The binder covered a patch of β-strands and neighbouring loops on FlhE, a flagellar protein from Pseudomonas. On this surface, aromatic and aliphatic side chains lay among charged groups and exposed stretches of backbone.

Target sequence: MLSASRIALVLLAGLDVAMAGSYQSSAALPVIHSKGYLHTIELPVSRHVPPAAMIKNTSWSWNVAGWPQGLEVYLCQGASLCLDITRQRTGSTTFFDNRFADRKFHYAIRVGAAGRVPVAGQQGRVTINW

The starting design, a minibinder of 94 residues: HESAEIEIKKLSDTQYLIKLKVTILSEGKLRTFNINEKVFLVKPVDGDAEYSLEFMFVVYDKKGKNIYVFIKQKGKVTTIDVNYLGKVHHFILN

Here is the predicted structure of the unmutated complex.
């Protein structure tokens, strides 16, 4: 009696390789008429961000007319993860690294109590690399 | 009238537990919010930090309306701004 063993080797190459990518998002910044009031400006997420993609670098650009006294500008992801970018209208950071790239960013902008209104907002932009 | 009581507990170099009981006059009546949130310390991108502690976060009332909270601490002075329904409520605690 011959016993034939058939061994089928199935190679499962199931490694998900995260592809490097980038998106930009921008929105108009408001005219600020009142001191102390926080304006939040959502930045839409690209539909092409892969699920579970992790941020490898974040950059921003924001502008308002002139150099208004007392302006505060923050770039945030989610409810409480915020970078204070008041002093640098353009730049890049690793602060958001290893966060999900498919989660929204927003600008938070206000004029503090010692500042002067109005402030004419122009544009806020974020670039997310994964 | 309006009042705020706050406890700030450090959990790590980057995260704090904020317990904030705030009473504000909104739409002609006093409303009290008990806020208990784990939040990230705000990081300045450049220069020396102006404040020893700074927090900015959002929570929601029972109807889903935003309650924006700013907390800044310099020396013994803690300032708290609560933005709710288009109004700013400012508190200074020593």
């Amino acid at each position: 009696m011959l016993s034939a063993s058939r061994i089928a080797l199935v190679l499962l190459a199931g490694l998900d390789v995260a592809m490097a990518g980038s998106y930009q998002s921008s929105a108009a910044l408001p005219v600020i008429h009142s001191k102390g009031y926080l304006h939040t400006i959502e930045l839409p997420v690209s539909r092409h961000v892969p699920p579970a993609a992790m941020i490898k670098n974040t950059s921003w650009s924001w502008n308002v007319a002139g150099w208004p006294q007392g302006l505060e500008v923050y770039l945030c992801q989610g409810a409480s993860l915020c970078l204070d970018i008041t002093r640098q209208r353009t730049g890049s950071t690793t602060f958001f690294d290893n966060r999900f790239a498919d989660r929204k960013f927003h600008y938070a902008i206000r004029v503090g109590a010692a500042g002067r209104v109005p402030v004419a907002g122009q544009q806020g932009r974020v670039t997310i690399n994964w | 009238h309006e009042s705020a009581e706050i406890e700030i507990k450090k959990l790590s170099d980057t995260q704090y537990l904020i317990k904030l009981k705030v009473t504000i006059l909104s739409e002609g009546k006093l409303r009290t919010f008990n806020i208990n949130e784990k939040v990230f310390l705000v990081k300045p991108v450049d220069g020396d930090a102006e404040y020893s502690l700074e927090f900015m976060f959002v929570v929601y009332d029972k109807k889903g309306k935003n309650i924006y909270v700013f907390i800044k601490q310099k020396g013994k002075v803690t300032t708290i701004d609560v933005n709710y329904l288009g109004k700013v409520h400012h508190f200074i605690l020593n």

Nothing here was measured; the structures and outcomes alike were computed by a predictive model. Each step altered the working design, meaning the best variant so far, and was judged against it.

Step 1 made the mutation F70->L on strand 5 of the binder, where the phenylalanine rested against target L38 and R110. By the model, the variant was far less likely to bind. It could not be placed reliably on the target, so its contacts were unknown. Leucine is smaller and lacks a flat face to lay against an arginine, which may have mattered in these particular surroundings.

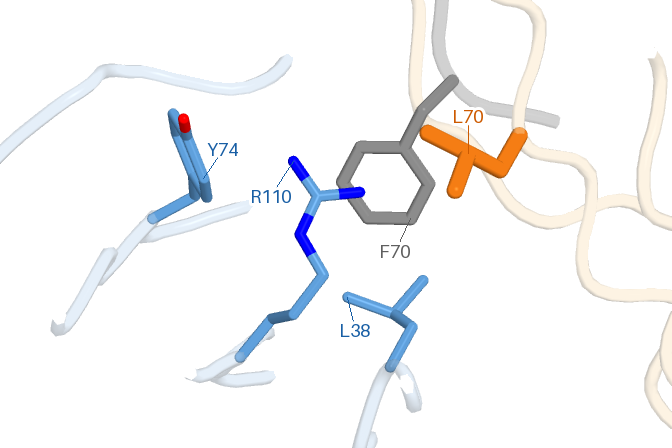
F70->L is shown near target L38, Y74 and R110, with the old side chain in gray, the new one in orange and target residues in blue. In every panel, a dashed line is a polar contact in that particular model; the text goes by what most predictions agree on, which may be fewer bonds.

Step 2 combined F57->L with K72->R. Binder F57, on strand 4, touched target S80, while binder K72, on strand 5, formed a salt bridge with target E72 close to the positive charge of target R110. The pair came out far behind in the prediction, with no dependable binding geometry. Arginine preserves the charge, but its bulkier head might have crowded R110; the loss of the ring at position 57 could equally have been responsible.

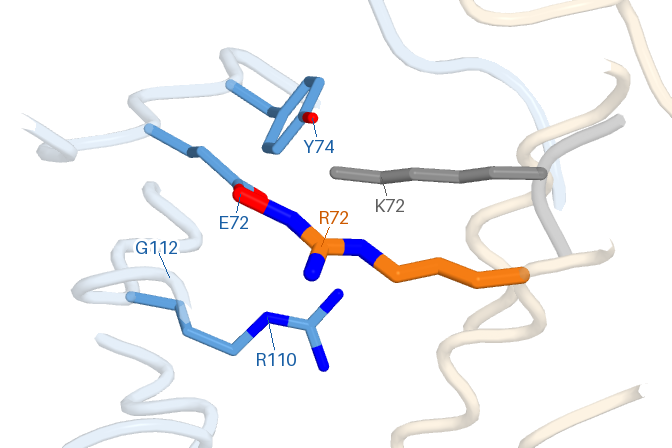
K72->R is shown with target E72, Y74, R110 and G112.

In step 3, F70->V and K72->G replaced both the ring lying on target L38 and R110 and the lysine paired with target E72. This was expected to reduce affinity greatly, and the binder's placement became uncertain. Packing and charge pairing were probably both lost, and glycine also tends to destabilize strands, but the two mutations' effects could not be separated.

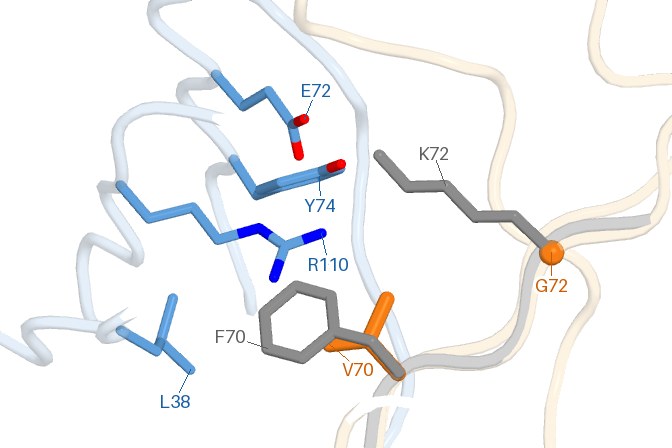
F70->V and K72->G are overlaid on the earlier pose, near target L38, E72, Y74 and R110.

Step 4 tested K72->E alone, reversing the charge that faced target E72. The variant fell far behind in the prediction, and no trustworthy complex emerged. A glutamate might seem to suit nearby target R110, but it would also turn a salt bridge into a meeting of two acids. The result suggested that pairing with E72 mattered more.

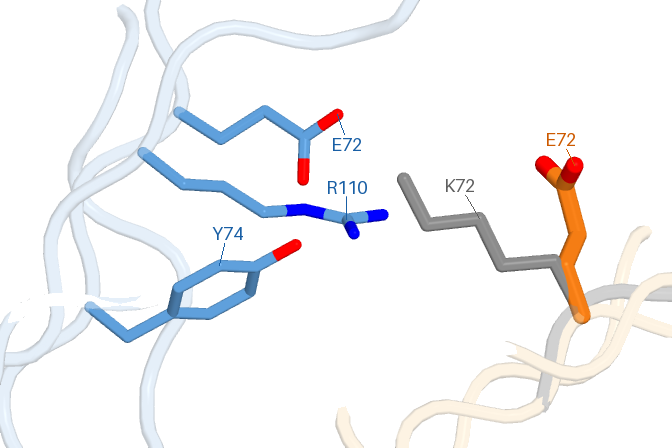
K72->E is overlaid on the earlier pose, beside target E72, Y74 and R110.

Step 5 moved to a binder loop with K43->G. The lysine lay against target L83 and F95, and its backbone hydrogen-bonded to that of target D84. A large loss of affinity was predicted, and the interface was left unresolved. Glycine can still make backbone hydrogen bonds, but it offers no side chain for packing, and its flexibility may have loosened the loop.

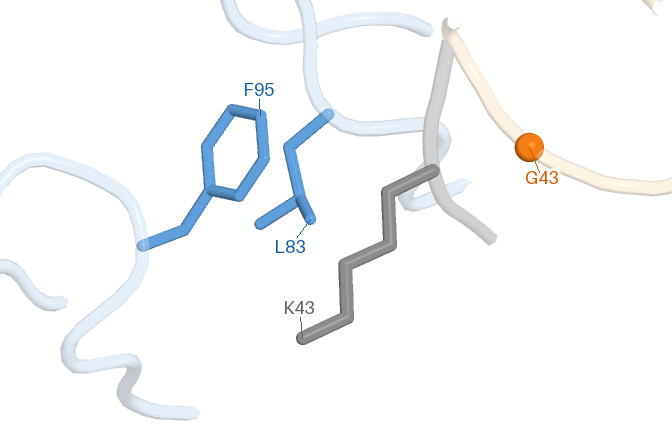
K43->G is overlaid on the earlier pose, next to target L83 and F95.

Step 6 paired K43->F, at the same contact with target L83 and F95, with V88->I on strand 7, where the valine touched target G36 and Y37. The model rated this variant less likely to bind and gave it no clear position. Both mutations added hydrophobic bulk, and either might have fitted poorly.

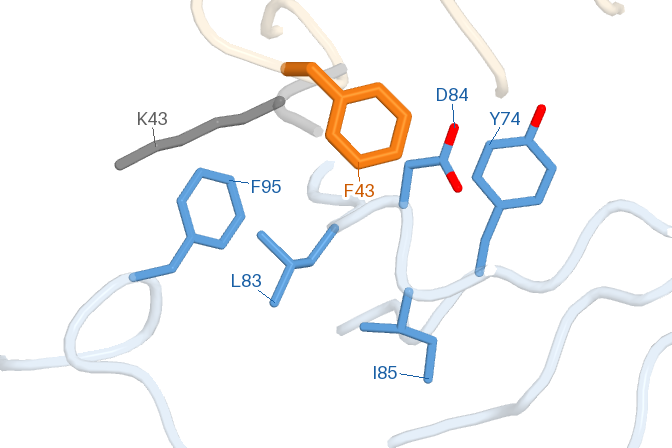
K43->F is overlaid on the earlier pose, among target Y74, L83, D84, I85 and F95.

Step 7 introduced D81->S on strand 6, where the aspartate formed a salt bridge with target R110. The mutation was expected to reduce affinity. New contacts could not be read with confidence, but a neutral serine cannot balance an arginine's charge, so the missing salt bridge was the likely cause.

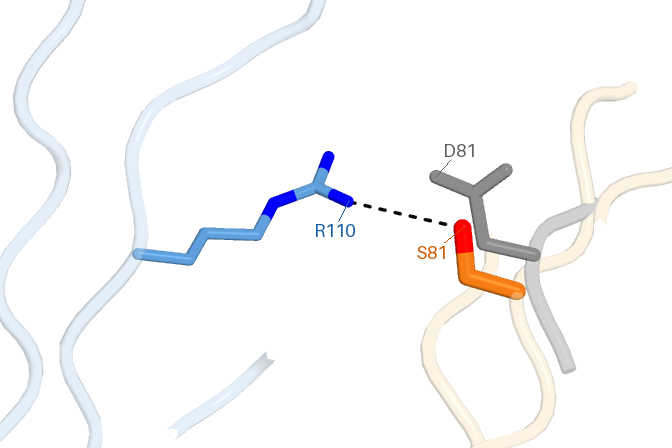
D81->S is shown beside target R110.

Step 8 brought together E54->D and F70->Y. Binder E54, on strand 4, hydrogen-bonded to target Y74 while sitting near the target acids E72 and D84; binder F70 lay on target L38 and R110. The variant came out behind in the prediction, its docking uncertain. The shorter aspartate may have failed to reach Y74, or the added hydroxyl at position 70 may have been hard to accommodate.

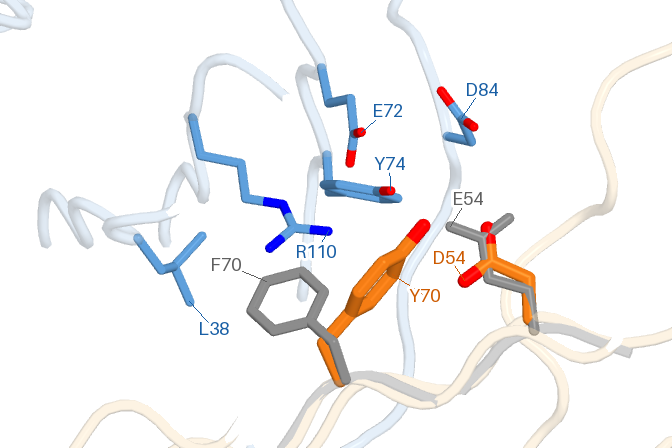
E54->D and F70->Y are overlaid on the earlier pose, with target L38, E72, Y74, D84 and R110.

In step 9, F57->R exchanged the ring touching target S80 for a charged side chain. Binding became far less likely, by the model, and no reliable arrangement was found. The modest contact with S80 hardly explained so large an effect. The ring may also have supported the binder's own structure, which would be consistent with step 2.

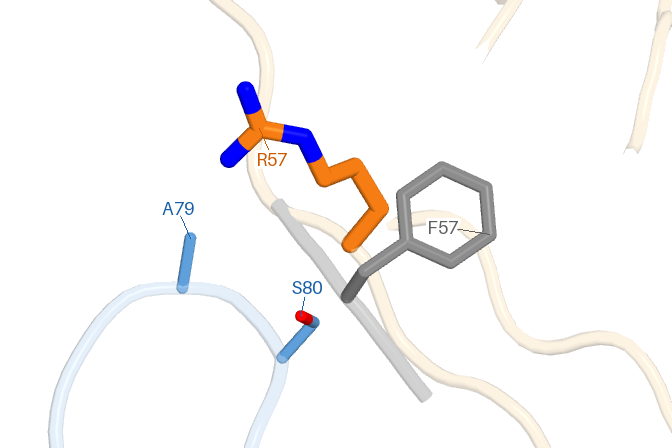
F57->R is overlaid on the earlier pose, near target A79 and S80.

Step 10 made F40->L on strand 3, where the phenylalanine pressed against target S80, L81 and R99. Predicted affinity fell, so the starting sequence remained the working design. The modelled complex was too uncertain to inspect, but leucine plausibly covered less of this patch than the broad ring had.

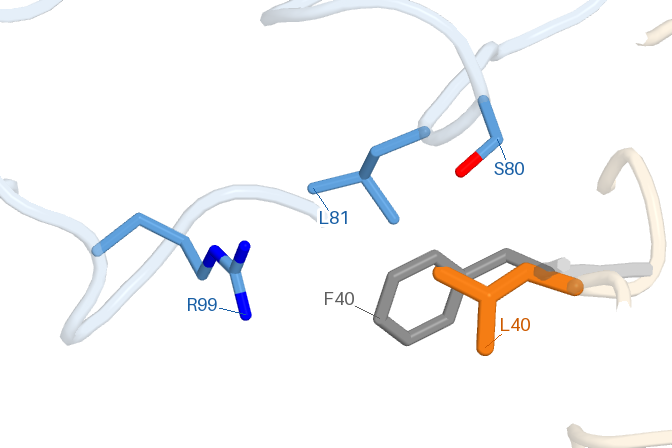
F40->L is shown with target S80, L81 and R99.

Step 11 made M56->L on strand 4, where the methionine reached target L38, Y74, C82 and A108. The variant came out far ahead in the prediction and became the working design. Leucine touched only Y74 and C82, but the interface shifted around it. Binder F70 gained contact with target Y74, binder N83 moved its hydrogen bond from the backbone of target G36 to that of L38, and binder E54 no longer sat close to target E72. The shorter, less flexible side chain may have let the surfaces settle together with less charge repulsion.

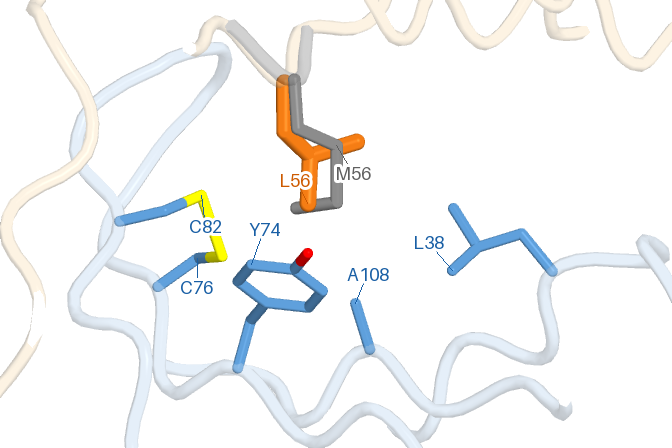
M56->L is shown among target L38, Y74, C76, C82 and A108.

Step 12 tried N83->Q on strand 6, where the asparagine now hydrogen-bonded to the backbone of target L38. This was expected to enhance affinity, and it was carried forward. Glutamine kept the hydrogen bond and also lay against target Y37 and L38. Its extra methylene group apparently supplied packing without sacrificing the polar contact.

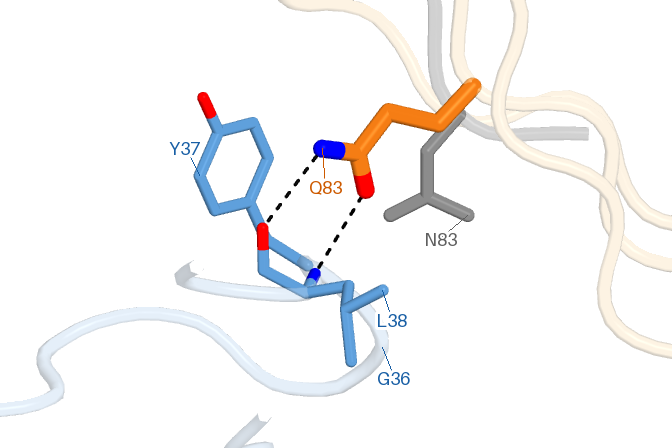
N83->Q is shown beside target G36, Y37 and L38.

Step 13 returned to the loop with K43->Q. In the working design, the lysine touched target L83 and F95 and made backbone hydrogen bonds with target C82 and D84. The prediction was about level, and lysine was retained. Glutamine preserved the backbone bonds and the F95 contact, though not the L83 contact. The positive charge therefore seemed dispensable, provided a long, flexible side chain remained.

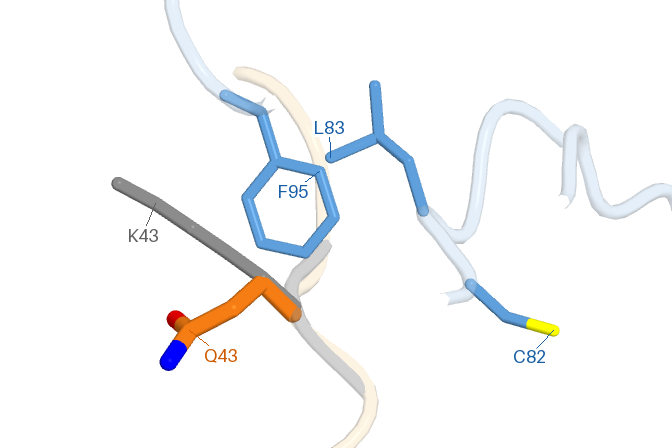
K43->Q is shown with target C82, L83 and F95.

Step 14 changed the neighbouring loop residue, which touched target Y74, through V42->W. By the model, the variant was much less likely to bind, and it was dropped. No credible fit was obtained. The large indole probably lacked room and may have disturbed the adjacent backbone pairing.

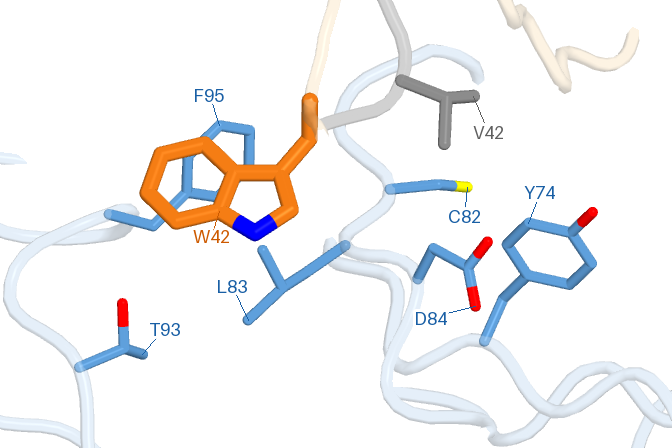
V42->W is shown near target Y74, C82, L83, D84 and F95.

Step 15 combined V45->A with F70->L. Binder V45, in the loop, touched target W60, L83, D84, I85 and Q88 and shared a backbone hydrogen bond with D84; binder F70 now lay on target Y74 and R110. The pair came out ahead in the prediction, and both mutations entered the working design.

Alanine kept the backbone bond and the packing with target W60, L83 and I85, while leucine touched only target R110. Elsewhere, binder D48 gained a backbone hydrogen bond to target R87, and binder K43 lost its bond to target C82. The smaller alanine may have let the loop reseat itself, although neither mutation could be credited alone. F70->L had fared very badly in step 1, so either V45->A outweighed its cost or the altered surroundings, which now included binder L56 and Q83, suited it better.

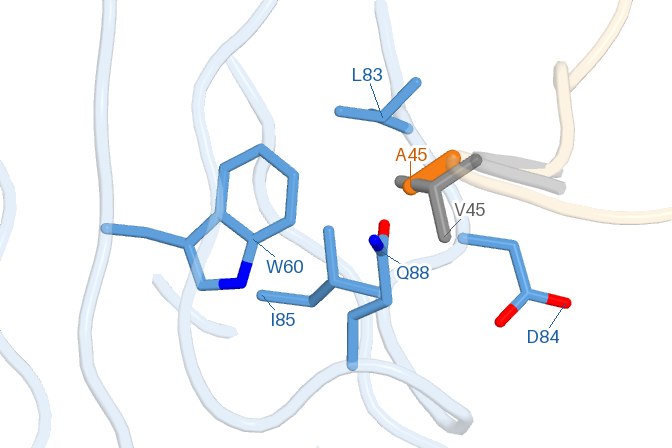
V45->A is shown among target W60, L83, D84, I85 and Q88.

Step 16 made D46->N in the loop, where the aspartate formed a salt bridge with target R87 and touched target Q88. Expected affinity was essentially unchanged, and aspartate stayed. Asparagine kept the Q88 contact but not the salt bridge, and binder D48 lost its bond to R87. Binder E50 paired with that arginine instead, which probably compensated.

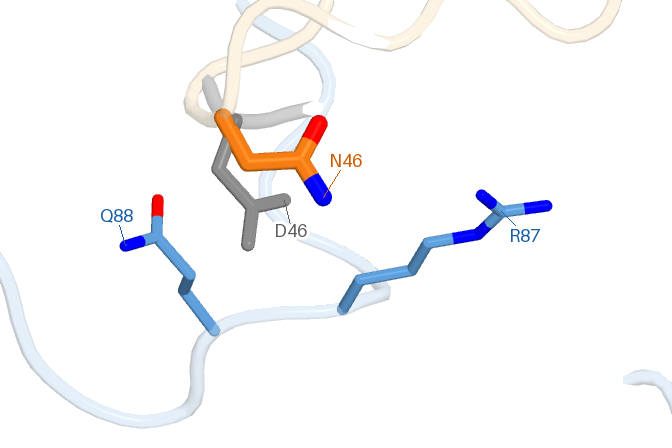
D46->N is shown beside target R87 and Q88.

The best design overall was that of step 15, carrying V45->A, M56->L, F70->L and N83->Q. It came out far ahead of the start in the prediction, with a confidently modelled interface.

Its sequence: HESAEIEIKKLSDTQYLIKLKVTILSEGKLRTFNINEKVFLVKPADGDAEYSLEFLFVVYDKKGKNIYVLIKQKGKVTTIDVQYLGKVHHFILN

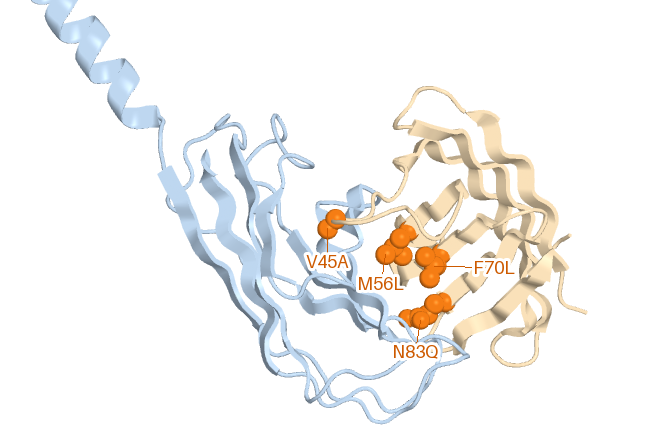
The whole final complex is shown with the target in pale blue, the binder in pale orange and side chains that differ from the start as orange spheres.

Taken together, the predictions favored compact hydrophobic side chains against target Y74 and C82: leucine at binder position 56, the largest gain, and valine rather than tryptophan at 42. They favored phenylalanines at binder positions 40 and 57, around target S80, and a glutamine at 83 that could both pack and hydrogen-bond along target Y37 and L38. Complementary charges were preferred at binder K72, facing target E72, and binder D81, facing target R110, whereas the charges at binder positions 43 and 46 each appeared replaceable.

In the best model, backbone hydrogen bonds joined binder K43 and A45 to target D84, and binder V58 to target A79. The predictions argued against glycine at binder position 43, an acid at 72 and serine at 81. Leucine at 70 was favored only in the company of binder A45, L56 and Q83, so its value depended on the design around it.